Substitutions in a helical minibinder against a bacterial DUF6883 protein

The target is a bacterial DUF6883 domain-containing protein: MRLSSDVVIPDEKLTKYLLVHRLWDDKSKFLGLAGFTKDNPTELKKALVVLARDCEAIYDGDSEYGEFFRTEGVLMGPNGRALKVTAVWLRWKADGQVRFVTLKPRRENIK

The starting binder has 90 residues: MSKKEKLLNLMGEEFFKELKKKVKKLLKKKSKITKEDLFDLGSAIIIALDELESYVEDYGFEKEAEKYENKFRDIDKKWGKKFYKIYESQ

Structure prediction before any mutation:
């Protein structure tokens, strides 16, 4: 199944979470390898929209808020480098919108 | 206790503290609870569970991780459900 292009990617997920250095759960170093920084958050937003449209979405369970989906694919960075990722999406029960939750490096880079 | 197990416990406690802080903020909110409030709490719970799962995949300590998984899921079941009902009734 593929997610539609109507996905919602809250700006705070980019500017206050993914692209911010953190002691725990620091994704900004990984994303920085491809040139995603807090100075160009729209580049990450565009790449995530492409991921949602072009990659298979796999059902990954339920919560009180709705249904989870995982997409495994590639984020193409502004510096030309590709990052292999797993992204987590929630089809939110309250309005049916698919919303971006988080991403992480895909462990199967090593083979 | 190993260094990696101590780190798991610190991570779990910090996530749990963050979730409780979000719950307290919503309990004290004087205006209506919004869909964005519900998503903020829900996504924070999802992130905590996902990071815990990733840690276990890399380093193990499934029993210790289960403790935190249960804590995070209990917040979701108790407070997520409660705030959703409040949101619907507004």
């Amino acid at each position: 199944m593929r997610l539609s292009s109507d996905v919602v990617i809250p700006d705070e997920k980019l500017t206050k979470y993914l692209l911010v250095h953190r002691l725990w759960d620091d994704k900004s170093k990984f994303l920085g390898l491809a040139g995603f920084t807090k100075d160009n958050p729209t580049e990450l937003k565009k790449a995530l929209v492409v991921l949602a449209r072009d990659c298979e979405a796999i059902y990954d369970g339920d919560s009180e808020y709705g249904e989870f989906f995982r997409t495994e694919g590639v984020l193409m960075g502004p510096n030309g480098r590709a990052l292999k990722v797993t992204a987590v999406w929630l089809r939110w029960k309250a309005d049916g919108q698919v919303r971006f939750v988080t991403l992480k490096p895909r462990r199967e880079n090593i083979k | 206790m190993s260094k990696k197990e101590k780190l798991l416990n610190l991570m779990g406690e910090e996530f749990f503290k963050e979730l409780k802080k979000k719950v307290k903020k919503l309990l004290k909110k004087k205006s209506k609870i919004t869909k964005e409030d519900l998503f903020d709490l829900g996504s924070a719970i999802i992130i905590a569970l996902d990071e815990l799962e990733s840690y276990v995949e890399d380093y193990g300590f499934e029993k210790e991780a289960e403790k935190y998984e249960n804590k995070f899921r209990d917040i979701d079941k108790k407070w997520g459900k409660k705030f959703y009902k409040i949101y619907e009734s507004q």

The site includes an aromatic and aliphatic patch (target Tyr65, Phe68, Leu90, Trp92 and Val101), a loop bearing Trp24, and the basic residues Lys13, Lys27, Arg99, Lys104 and Arg107. Binder helix 2 makes most of the starting contacts. All structures and binding effects here come from a predictive model and its scoring of the interface, not from measurement. Each variant is built on and compared with the baseline, the best design so far.

L10R replaces a helix 1 leucine that rests on target Trp24. The score is essentially unchanged, and the baseline stays. Arginine also lies against Trp24, probably using its aliphatic stem as leucine does.

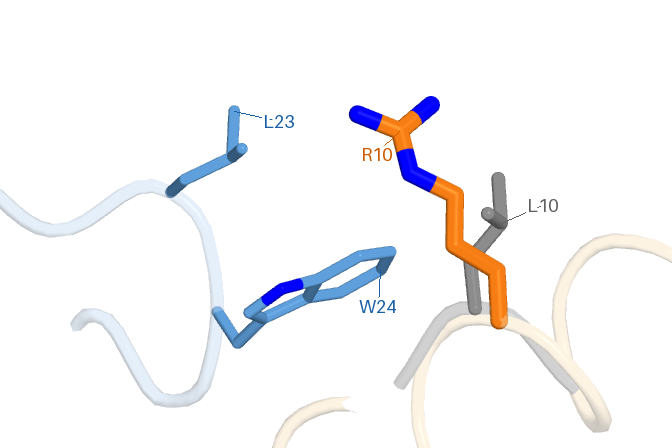
L10R near target Leu23 and Trp24, with the old side chain gray, the new one orange and target residues blue. The close-ups each come from a single predicted structure, whose polar contacts are dashed; some don't hold up in repeat predictions, and the text doesn't count them.

K35L + E36W alters helix 2, where binder Lys35 touches target Trp92 and pairs with Asp95, while binder Glu36 grazes target Arg99. This variant is far inferior by the score and is dropped. The binder can no longer be placed reliably on the target, so there are no contacts to interpret.

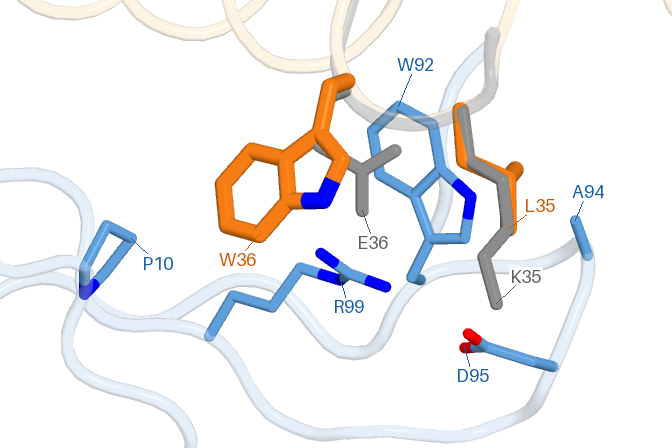
K35L + E36W near target Trp92, Asp95 and Arg99.

S43Q lengthens a helix 2 side chain that hydrogen-bonds to target Lys13. The result is inferior, so serine stays. Glutamine keeps the bond and also leans on Lys13; the contacts do not explain the decline.

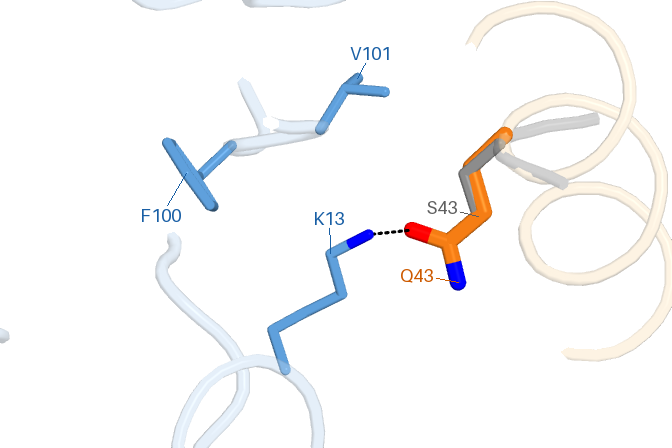
S43Q beside target Lys13, Phe100 and Val101.

L38V shortens a helix 2 residue lying against target Tyr65 and Trp92. By the score it is superior, and it becomes the baseline. Valine retains only Trp92, but binder Glu51 gains a hydrogen bond to target Tyr17, and binder Lys81 a salt bridge to target Glu64. The smaller side chain may let the helices settle differently.

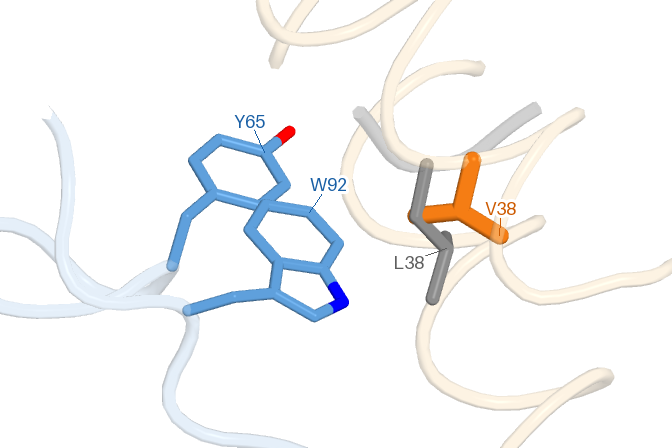
L38V beside target Tyr65 and Trp92.

F15L + E51Q + E88K spans all three helices. Binder Phe15 contacts target Trp24, binder Glu51 hydrogen-bonds to target Tyr17 and Trp24 and pairs with Arg22, and binder Glu88 has no lasting contact. The variant is inferior and is set aside. Leu15 and Lys88 do not engage the target, and Gln51 merely rests on target Asp25. The lost aromatic contact or the lost polar network could be responsible.

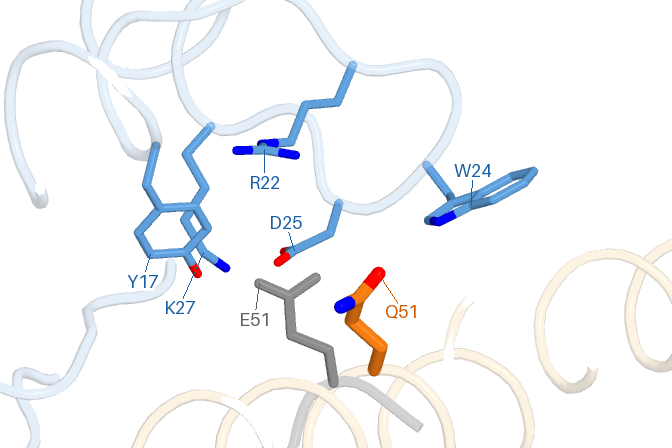
E51Q among target Tyr17, Arg22, Trp24 and Asp25.

D40V + I47V + E51Y changes Glu51 again, with two helix 2 neighbours: Asp40, close to the like-charged target Glu12, and Ile47, against target Lys13, Tyr17 and Val101. It proves far inferior and is discarded. Val47 shifts to target Thr102, and Tyr51 lies on target Asp25 without glutamate's polar bonds. Any relief of repulsion at position 40 seems outweighed by these losses.

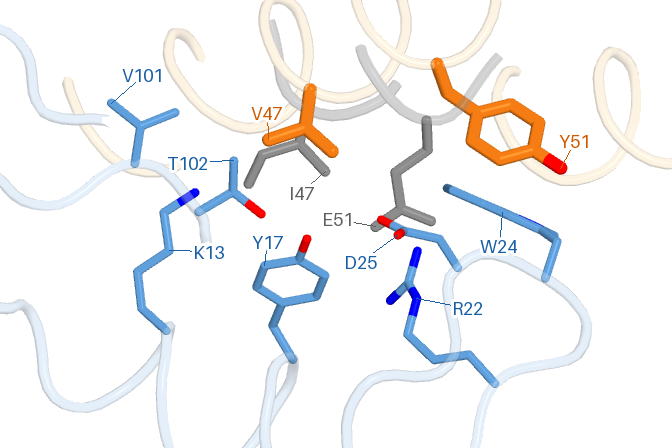
I47V + E51Y near target Lys13, Tyr17, Asp25 and Thr102.

I47T alone puts a hydroxyl where isoleucine meets target Lys13, Tyr17 and Val101. This is superior by the score and is carried forward. Threonine still touches Tyr17 and adds hydrogen bonds to Lys13 and the Val101 backbone. It likely satisfies polar groups that a hydrocarbon can only cover.

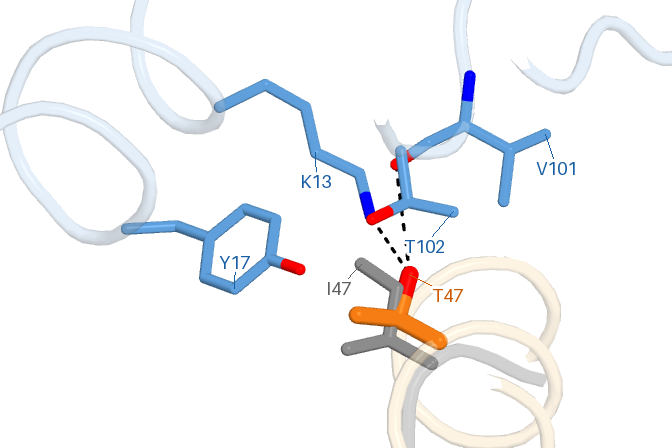
I47T among target Lys13, Tyr17 and Val101.

G80W adds a large ring to helix 3, where glycine scarcely reaches target Tyr65. The variant ties with the baseline and is not kept. Tryptophan does contact Tyr65, but other packing disappears, including binder Tyr84 on target Trp92, so gains and losses may cancel.

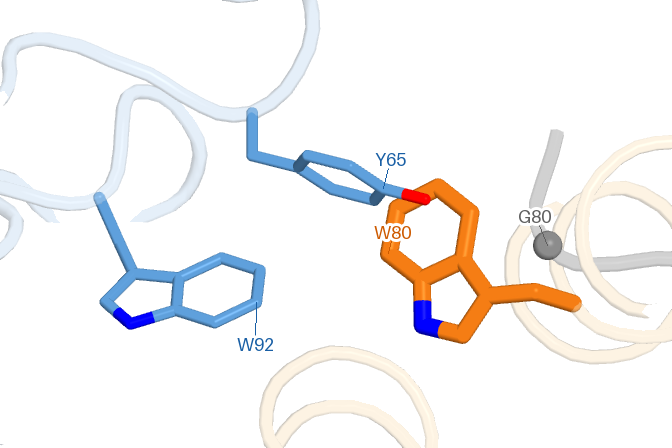
G80W near target Tyr65 and Trp92.

In L10E + F15Y + E88K, the old Leu10 touches target Leu23 and Trp24, binder Phe15 also touches that tryptophan, and binder Glu88 has no stable partner. The score ranks it inferior, and the baseline stands. Tyr15 preserves the ring contact and Lys88 stays unengaged, whereas Glu10 only brushes the target loop. Reduced packing at position 10 is a plausible cause, since the tolerated arginine keeps its contact.

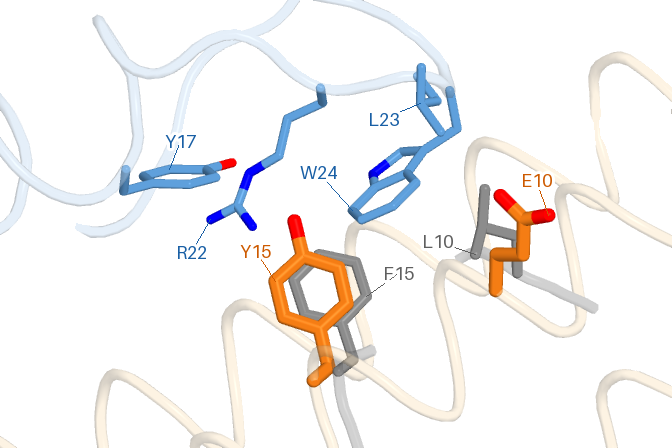
L10E + F15Y near target Leu23 and Trp24.

E36K + F39E + I46L replaces, in helix 2, the unengaged Glu36, Phe39 on target Trp92 and Arg99, and Ile46 on target Phe68 and Val101. The combination is far inferior and is rejected. Lys36 finds no partner, and Leu46 trades target Val101 for Tyr65. Glu39 pairs with target Arg99 but approaches the acidic Asp95. A charge against target Trp92 may be costly, although the three effects cannot be separated.

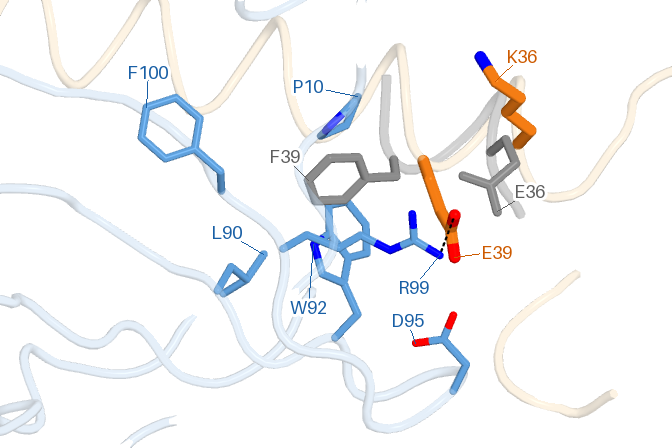
E36K + F39E near target Trp92, Asp95 and Arg99.

F39Q changes only the phenylalanine on target Trp92 and Arg99. It is inferior by the score, so Phe39 remains. Glutamine touches both residues and hydrogen-bonds to target Asp95 and Arg99, yet these bonds apparently cannot replace the ring.

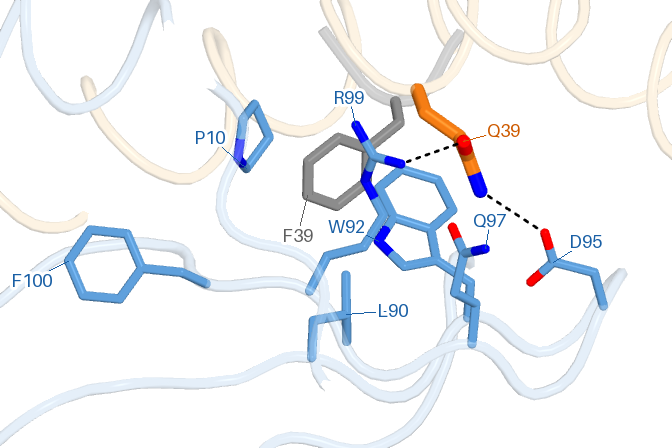
F39Q beside target Leu90, Trp92, Asp95 and Arg99.

E36T + E51Q + Y84I alters the binder's free Glu36, its Glu51 at target Tyr17 and Lys27, and its helix 3 Tyr84 on target Trp92. The outcome is far inferior, and none is retained. Thr36 skims target Arg99, Gln51 bonds to target Asp25 and Lys27 instead of Tyr17, and Ile84 moves to target Glu64 and Tyr65. Binder Thr47 also loses its bond to the target backbone, suggesting a disturbed polar centre.

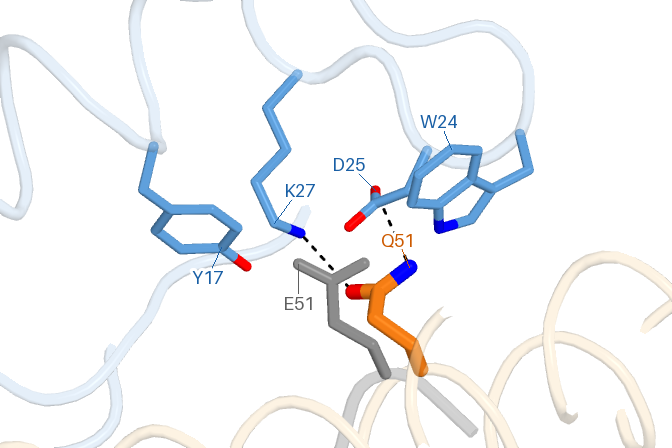
E51Q among target Tyr17, Asp25 and Lys27.

K35S + E36D removes a lysine that pairs with target Asp95 but sits near the positive Arg99, and shortens the unpaired glutamate beside it. The pair is superior and becomes the baseline. Ser35 hydrogen-bonds to target Trp92, and Asp36 forms a salt bridge with target Arg99. Together they probably turn repulsion at that arginine into attraction.

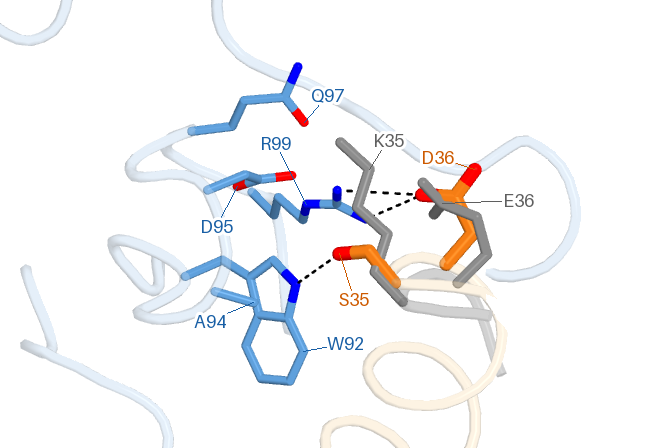
K35S + E36D near target Trp92, Asp95 and Arg99.

F39L puts an aliphatic side chain in place of the ring now touching target Leu90, Trp92 and Arg99. By the score it is far inferior, and phenylalanine stays. Leucine keeps Trp92 and Arg99 but misses Leu90. Taken with F39Q, this suggests that the ring's size and flat shape matter beyond hydrophobicity.

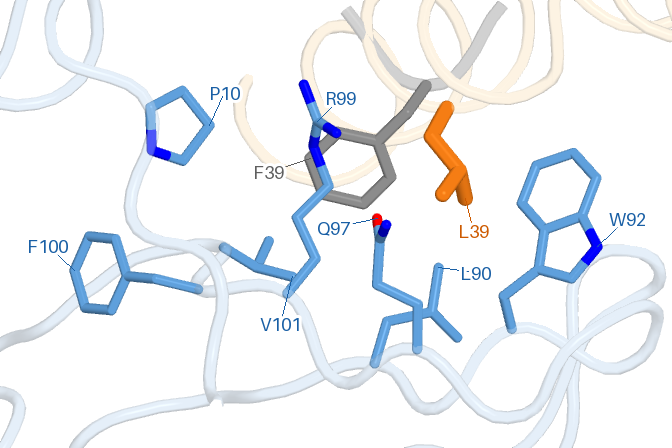
F39L beside target Leu90, Trp92 and Arg99.

G42V + D50I + S54E runs along helix 2, where Gly42 hardly meets target Tyr65, and Asp50 and Ser54 make a salt bridge and a hydrogen bond, respectively, to target Lys104. The variant is superior and is adopted. Val42 nestles against target Tyr65 and Trp92, Ile50 covers target Val88 and Thr102, and Glu54 pairs with target Lys27 and Lys104. The set appears to add nonpolar packing while handing the salt bridge to position 54, though no single substitution can be credited.

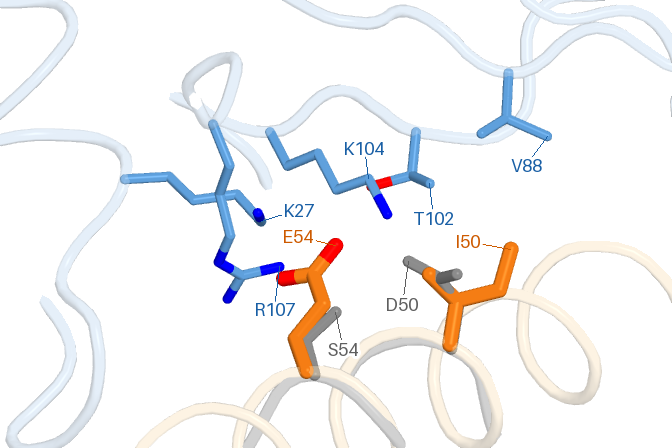
D50I + S54E near target Lys27, Val88, Thr102 and Lys104.

S35Q + E54R + D76P replaces Ser35, bonded to target Trp92 and Asp95, the lysine-paired binder Glu54, and helix 3 Asp76, bonded to target Tyr65. It scores as inferior and is dropped. Gln35 keeps the bond to Trp92 but not to Asp95, Arg54 lies by the positive target Lys104 and Arg107, and Pro76 nearly loses Tyr65. Charge repulsion and a proline within a helix are both plausible costs.

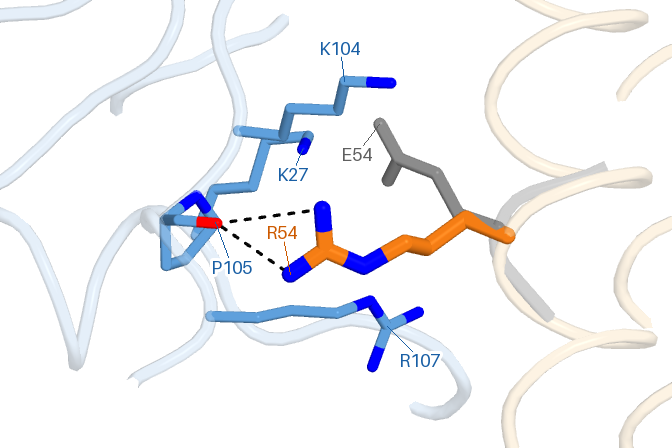
E54R near target Lys27, Lys104, Pro105 and Arg107.

The best design carries K35S + E36D + L38V + G42V + I47T + D50I + S54E. It is far superior to the start by the score, and its interface is predicted with confidence.

Its sequence is: MSKKEKLLNLMGEEFFKELKKKVKKLLKKKSKITSDDVFDLVSAIITALIELEEYVEDYGFEKEAEKYENKFRDIDKKWGKKFYKIYESQ

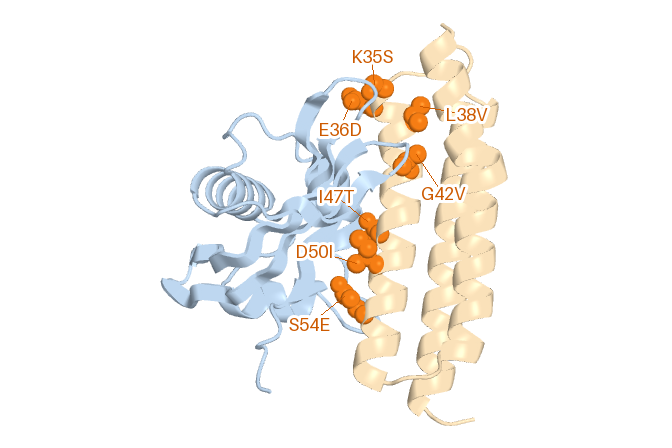
The final complex, with the target pale blue, the binder pale orange and side chains that differ from the start as orange spheres.

The predictions favor an interface carried by binder helix 2. Around target Trp92 they prefer an aromatic Phe39 flanked by compact valines at 38 and 42, with binder Ile46 and Ile50 extending the nonpolar face. They favor a small hydrogen-bonding Thr47 toward target Lys13 and the Val101 backbone, serine at 35, and acidic residues at 36, 51 and 54 facing target Arg99, Tyr17, Lys27 and Lys104. Of these preferences, only those at 38, 39 and 47 rest on single substitutions. Binder Leu10 and Phe15 add support at target Trp24, as binder Tyr84 does at target Trp92.

The predictions argue against giving up the ring at 39 or lengthening Ser43 to glutamine. More tentatively, because these changes come in combinations, they disfavor replacing Glu51, placing bulky hydrophobic residues at 35 and 36, and introducing glutamate at 10, a positive charge at 54 or proline at 76.